Engineer: The target is a DUF4177 domain-containing protein from Micromonospora.

Target sequence: MSLVSPQQLAQERVVSADAILGGQVDLRAYPHRHLVVTAKHSWGRSGFRPLMEAVEHLSNYGWELVNVTSVGDGHHLYAAMRRSA

Starting nanobody: QVQLVESGGGLVQAGGSLRLSCAASGFTSRYSIMAWFRRAPGKEREFVAYILLYGGPTEYTDSVKGRFTISRDHAKNTVSLQMNSLRPEDTAVYYCARRDLGDPDDKPYWGQGTRVTVSA

This is the structural model for those sequences.
Amino acid sequence: MSLVSPQQLAQERVVSADAILGGQVDLRAYPHRHLVVTAKHSWGRSGFRPLMEAVEHLSNYGWELVNVTSVGDGHHLYAAMRRSA
Amino acid sequence: QVQLVESGGGLVQAGGSLRLSCAASGFTSRYSIMAWFRRAPGKEREFVAYILLYGGPTEYTDSVKGRFTISRDHAKNTVSLQMNSLRPEDTAVYYCARRDLGDPDDKPYWGQGTRVTVSA
């Protein structure tokens, strides 16, 4: 199983819900207080489902949900996450 | 009560075009995704295309990319499938489908289908 590049993640600050749920993300070296998790809608699955599963998963590791939003064409959902102090 | 009604199917020669239409009624949510599926003789129903009704993103199965276009008409609450460069392997019953994207039941609704026959 390949991991998301920690350097690219630290630069982009965005990661997919699927990568989190697939065990492809290691946030221990991630240096920022905030992170965006994204998911998209498809016919077979509402994007809300993997997004909220990833939010719950991260909540077990000291992250809290700040906001869920959608921008532009409505295809993607974005969850802004923050480390608990 | 909710309804999906397909129209526009028929017989066409290979290389020709058809436009399918799907009228949706009775749905209260506008945050939804609509799709076309097809079932060829002796085969299982397969995905063709979908469109997100809020915002408009589309996706297609590989075998129809560049030939088929899914679109919507907000005013008429309809979704269409423009089918160009038709091939005999496109012969199928075409079904309109809908899912409401906030619905906790997360179940699809299906139309009755419209038959498309592409002759060689």

Analyst: Every structure and binding verdict here comes from computation, with nothing measured.

Engineer: Numbering each chain sequentially, binder I33 in CDR1 rests against target S42 and W43. Is I33Q predicted to be the better binder?

Analyst: No, predicted worse, so the start remains the parent. The variant has no reliable pose. Polar glutamine probably suits the target's tryptophan ring less well than hydrophobic isoleucine.

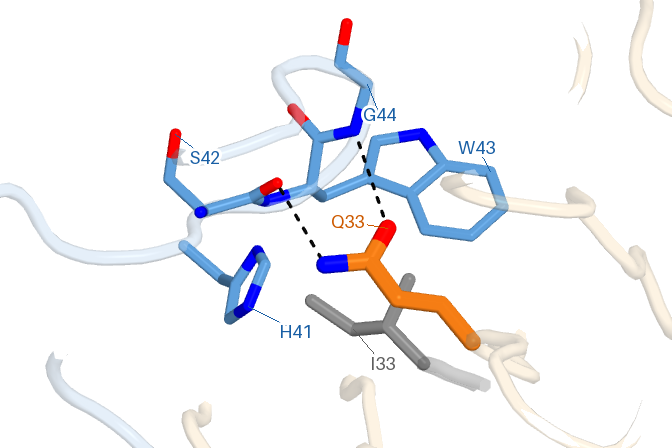
I33Q beside target H41 to G44, with the old side chain gray, the new one orange and target residues blue. Here and below, any dashes link polar atoms that lie close in one sampled model; some don't hold up in repeat predictions, and the text doesn't count them.

Engineer: In CDR3, A97 touches target W43, and D106 grazes target R49. Would A97F/D106W make the binder better?

Analyst: Probably not; it looks worse in the prediction, and its placement is uncertain. Either large ring could crowd the interface.

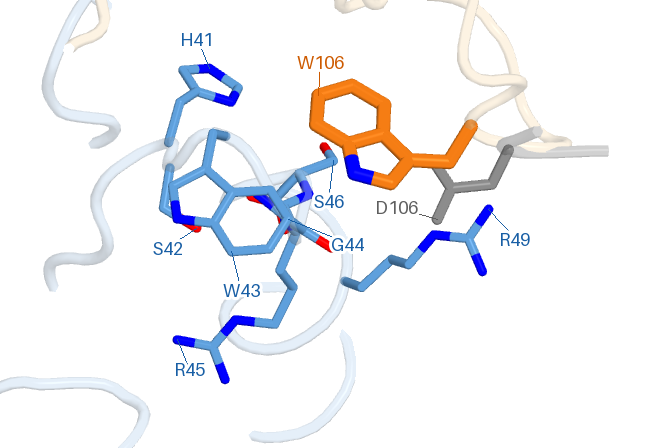
D106W near target H41 to S46 and R49.

Engineer: Binder R99, like A97, lies against target W43. Does A97M/R99V bind less or more avidly than the parent?

Analyst: Less avidly, by prediction, with no trustworthy pose. Methionine may be too long for the space by W43, though valine could share the blame.

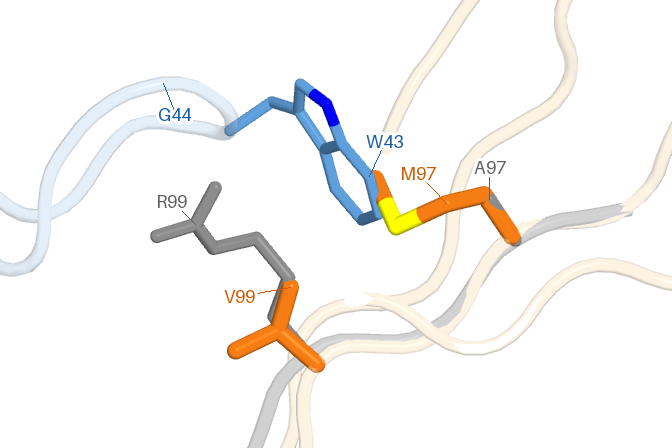
A97M/R99V laid onto the parent's pose, beside target W43 and G44.

Engineer: Y54 in CDR2 brushes target D73 and G74, while G102 in CDR3 has no lasting contact. Is Y54K/G102L a weaker or stronger partner?

Analyst: Stronger, it appears from the modelling, and it becomes the parent. K54 makes no steady contact, but L102 meets target F48. Binder Y50 also gains hydrogen bonds to the target's H41 backbone and to H75, which it now packs against. Covering phenylalanine with hydrophobic leucine is a plausible benefit, but neither swap is tested alone.

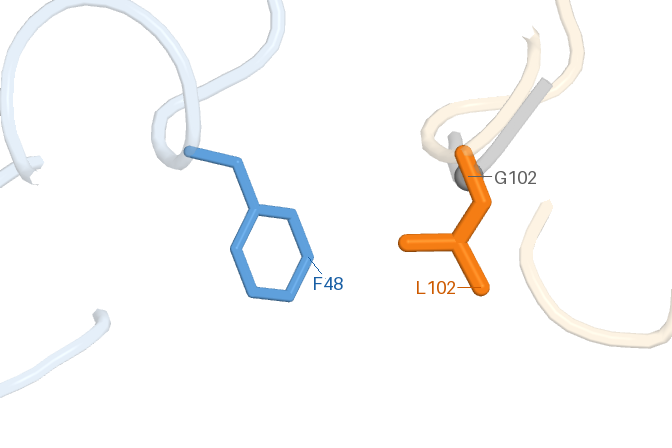
G102L with target F48.

Engineer: Y31 in CDR1 hydrogen-bonds to target H41 and leans on both H41 and F48. Is Y31S a help, a hindrance, or neither?

Analyst: A predicted hindrance, leaving the pose unresolved. Serine keeps a hydroxyl but probably lacks the reach and surface to span those target rings.

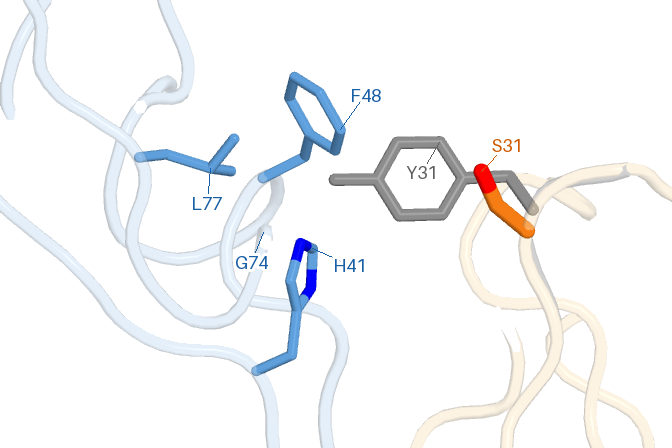
Y31S with target H41, F48, G74 and L77.

Engineer: A35 in CDR1 touches target W43. Y50 in CDR2 has its hydrogen bonds and lies against target S42, W43 and H75. In which direction does A35M/Y50S push binding?

Analyst: Downward, as computed. M35 still meets W43, but S50 only skims it. Binder A97 and R99 lose W43, and binder E59 loses a salt bridge to target K40. In exchange, binder F47 reaches W43 and Y31 bonds to the target's G74 backbone. That rearrangement apparently cannot repay the losses.

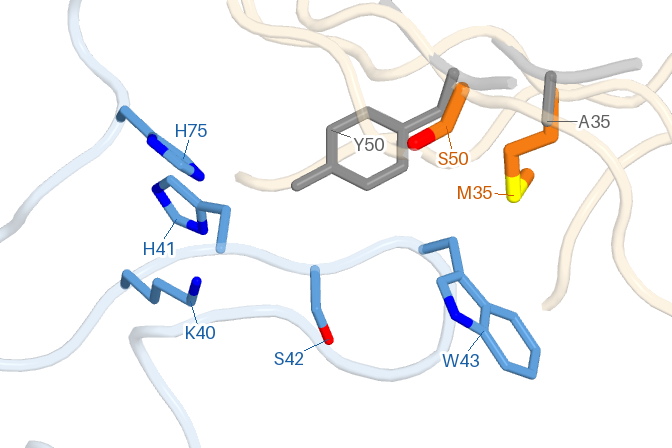
A35M/Y50S with target K40 to W43 and H75.

Engineer: G55 in CDR2 just reaches target D73. Is G55D predicted to be the better binder?

Analyst: No, predicted worse. D55 presses against D73, and binder Y50 loses its packing on target H75. Repulsion between the neighbouring carboxylates may contribute, as may losing glycine's backbone freedom.

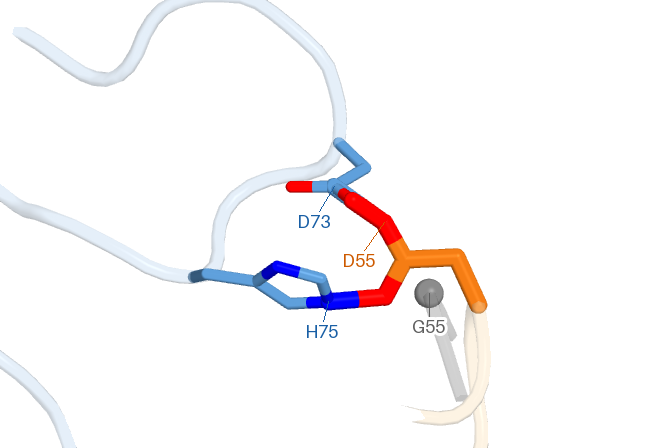
G55D near target D73 and H75, with the parent laid onto the new pose.

Engineer: Binder Y50 and A97 both flank target W43, with Y50 also engaging H41, S42 and H75. Would Y50S/A97W improve the binder?

Analyst: Probably not; it is predicted worse and cannot be placed confidently. A ring at 97 seems no substitute for the one removed at 50, and may add crowding.

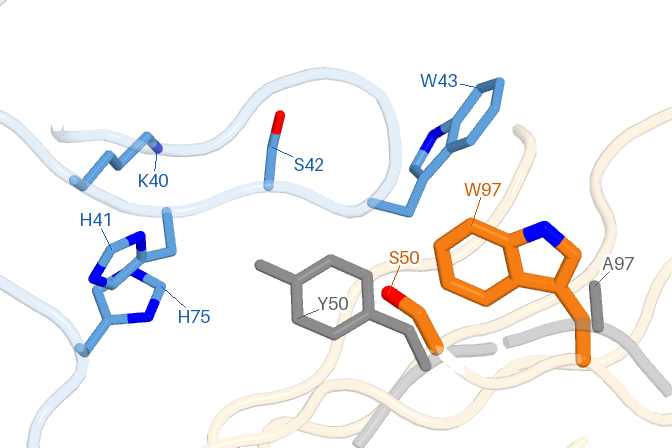
Y50S/A97W with target K40 to W43 and H75.

Engineer: Binder Y31 contacts target H41 and F48. R99 sits against target W43 and now bonds to its backbone. Does Y31H/R99S bind less or more avidly?

Analyst: More avidly, by prediction, making it the parent. H31 has no steady contact, while S99 still touches W43. Binder D106 newly meets target G44 and R45 and hydrogen-bonds to the S46 backbone. Removing the long arginine may let CDR3 settle closer, though this pair alone cannot assign credit.

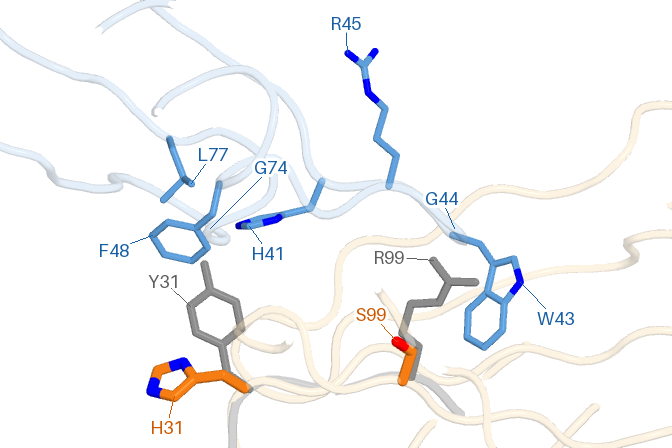
Y31H/R99S with target residues including H41, W43, G44, R45 and F48.

Engineer: L101 in CDR3 lies against target H41 and S46, its backbone bonding to S46. Y50 still spans target H41 to W43 and H75. Is Y50V/L101V a weaker or stronger partner?

Analyst: Much weaker, it appears from the prediction, with no dependable pose. Hydrophobicity alone seems insufficient: valine is shorter than either residue and lacks tyrosine's hydroxyl.

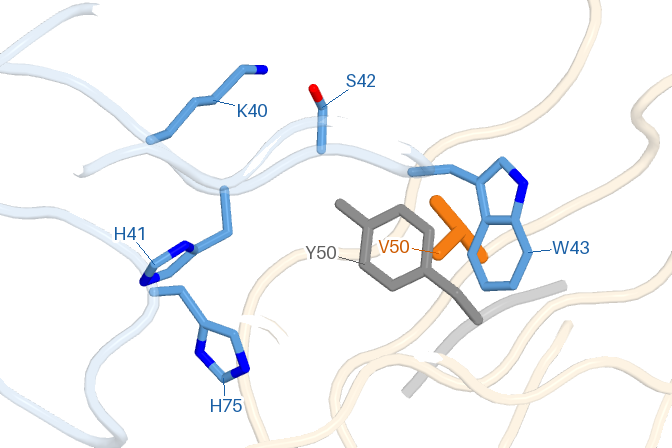
Y50V with target K40 to W43 and H75.

Engineer: Binder A35 sits against target W43, and G55 brushes target D73. What is your verdict on A35D/G55N?

Analyst: A large predicted hindrance, and the contacts are uncertain. Burying a charge beside tryptophan is probably costly, and replacing the glycine may add to that.

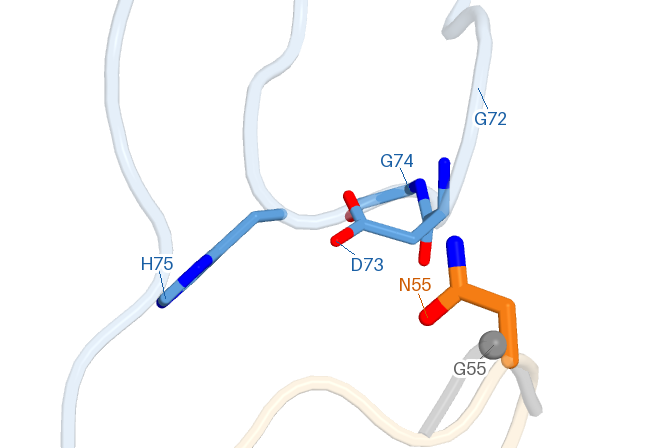
G55N laid onto the parent's pose, near target G72 to H75.

Engineer: In CDR3, R98 grazes target W43. D106 contacts target G44, R45 and S46 and forms a salt bridge with R49. Which way does R98K/D106G push binding?

Analyst: Sharply downward, as modelled. K98 still grazes W43, but G106 holds no contact, and binder D105 takes up a bridge to R49. Losing D106's hold on the target loop is the likelier cause, suggesting that a replacement charge pair is not enough, though R98K may contribute.

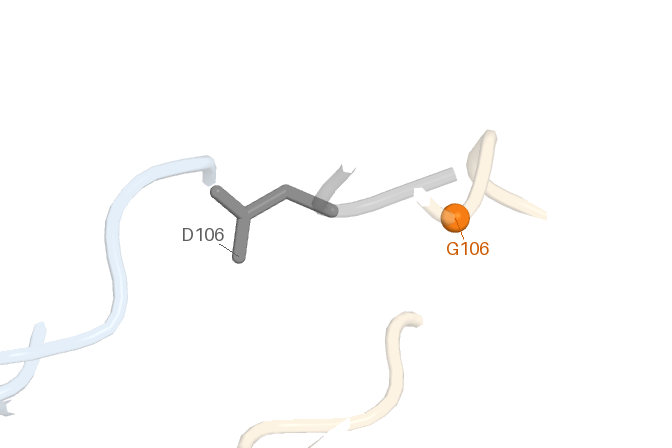
D106G, with the parent laid onto the new pose and no target residue near enough to draw.

Engineer: M34 in CDR1 has only glancing contact with target W43, as G55 does with target D73. Is M34T/G55R predicted to be the better binder?

Analyst: No, predicted far worse, without a credible pose. Those faint contacts don't explain it. This methionine typically faces a nanobody's core, and glycine allows tight turns, so either swap might distort a loop.

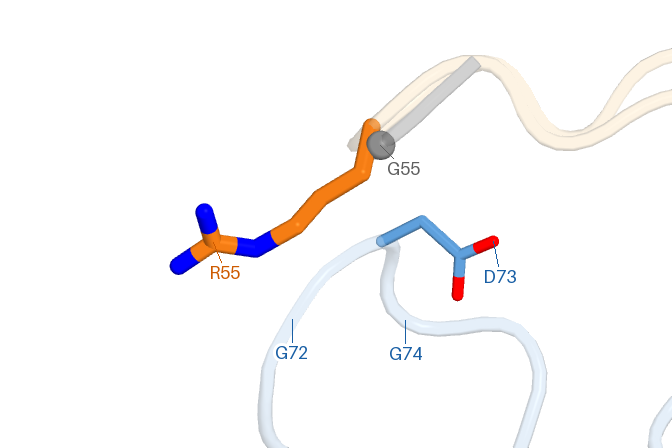
G55R with target G72, D73 and G74.

Engineer: Binder H31 has no stable partner on the target. Would H31Y make the binder better?

Analyst: Probably, yes; it is predicted better and becomes the parent. The restored tyrosine hydrogen-bonds to target H41 and rests on F48, probably offering reach that histidine and serine lack. This design differs from the Y54K/G102L parent only by R99S, so that swap earns credit for the earlier gain.

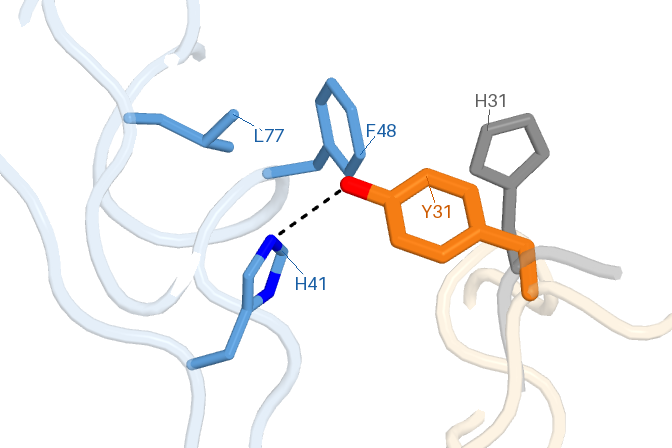
H31Y with target H41, F48 and L77.

Engineer: T58 in CDR2 skims target H75. Does T58Y bind less or more avidly than the parent?

Analyst: Far less avidly, by prediction. Y58 hydrogen-bonds to target D73 and lies against D73 and H75, but binder P57 loses both, and D106 loses target G44. The bulky ring seems to win its contacts by displacing a better fit.

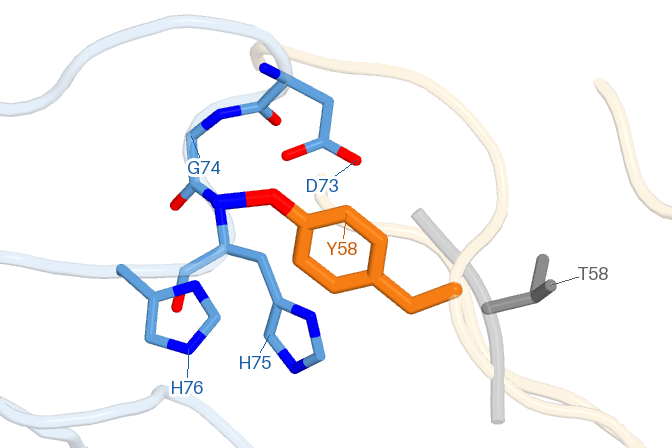
T58Y with target D73 to H76.

Engineer: Binder Y50 still bonds to target H41 and H75 while covering S42 and W43. Is Y50N a weaker or stronger partner?

Analyst: Far weaker, the modelling suggests, with no settled pose. This swap isolates position 50. Asparagine can hydrogen-bond but, like serine and valine, probably cannot supply the ring's span and packing surface.

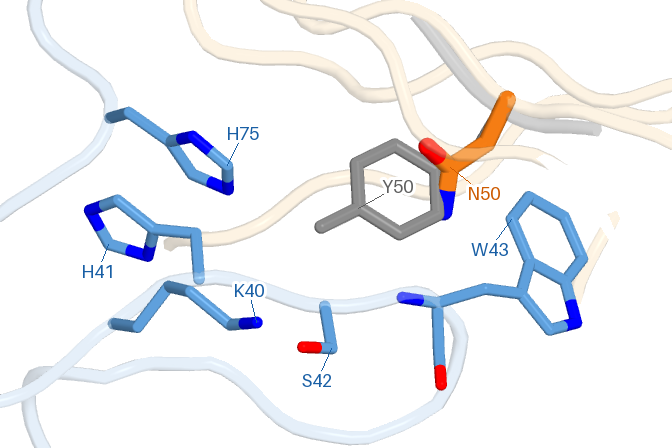
Y50N with target K40 to W43 and H75.

Engineer: Binder L101 nestles against target H41 and S46, with a backbone bond to S46. Is L101S a help, a hindrance, or neither?

Analyst: A major predicted hindrance, and the placement is unreliable. Serine could make the same backbone bond, so leucine's nonpolar bulk is probably what is missed.

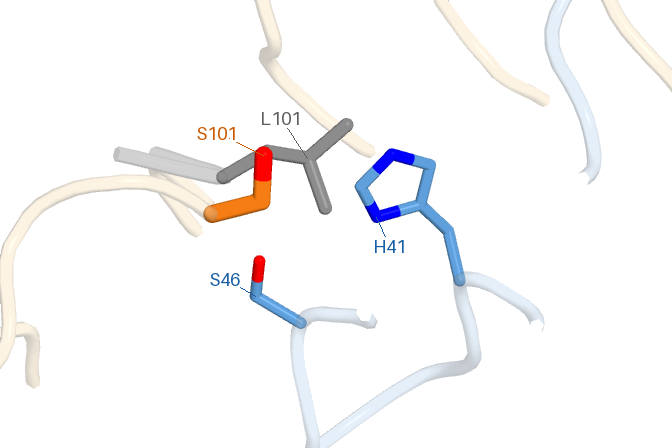
L101S laid onto the parent's pose, beside target H41 and S46.

Engineer: P57 in CDR2 rests on target D73 and H75. In which direction does P57A push binding?

Analyst: Upward, as computed, and the swap is kept. A57 retains both contacts and adds a backbone-to-backbone hydrogen bond with D73. Alanine has the amide hydrogen that proline lacks, which likely permits this bond.

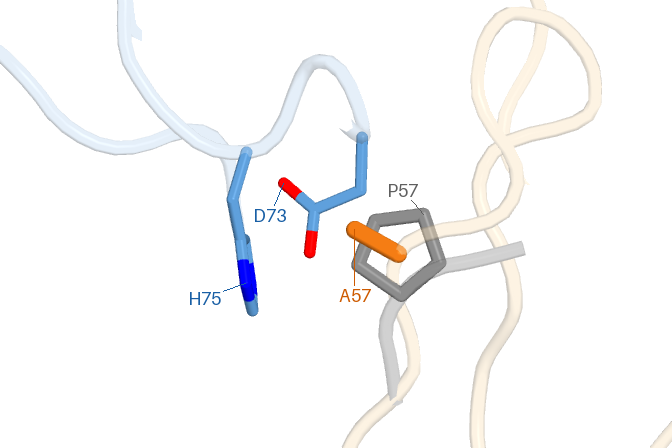
P57A with target D73 and H75.

Engineer: Which design ranks best overall?

Analyst: The Y54K/P57A/R99S/G102L variant, predicted to bind far better than the start, with a confidently modelled interface.

Its sequence: QVQLVESGGGLVQAGGSLRLSCAASGFTSRYSIMAWFRRAPGKEREFVAYILLKGGATEYTDSVKGRFTISRDHAKNTVSLQMNSLRPEDTAVYYCARSDLLDPDDKPYWGQGTRVTVSA

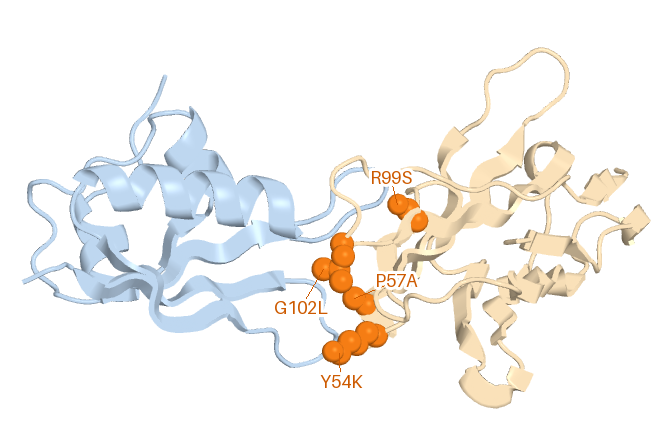
The whole final complex, with the target pale blue, the binder pale orange and side chains that differ from the start as orange spheres.

Engineer: What does this target want from a binder?

Analyst: The predictions favor a snug, mostly hydrophobic pocket for target W43, lined by binder I33, A35, F37, Y50, A97, S99 and P108, with small side chains at 35, 97 and 99. They favor tyrosines at 31 and 50, which combine ring packing with hydrogen bonds to target H41 and, for Y50, H75.

Around that pocket, they prefer leucine at 101 against target H41 and S46, and aspartate at 106 against G44 to S46 and R49. Leucine at 102 appears to suit target F48, though the evidence at 35, 97, 102 and 106 comes from paired swaps. Alanine at 57 lets the backbone pair with target D73.

They disfavor polar replacements for binder I33, A35 or L101, shrinking either tyrosine, replacing G55, and adding bulk at 58 or 97. A new contact may be no gain if it displaces those already in place.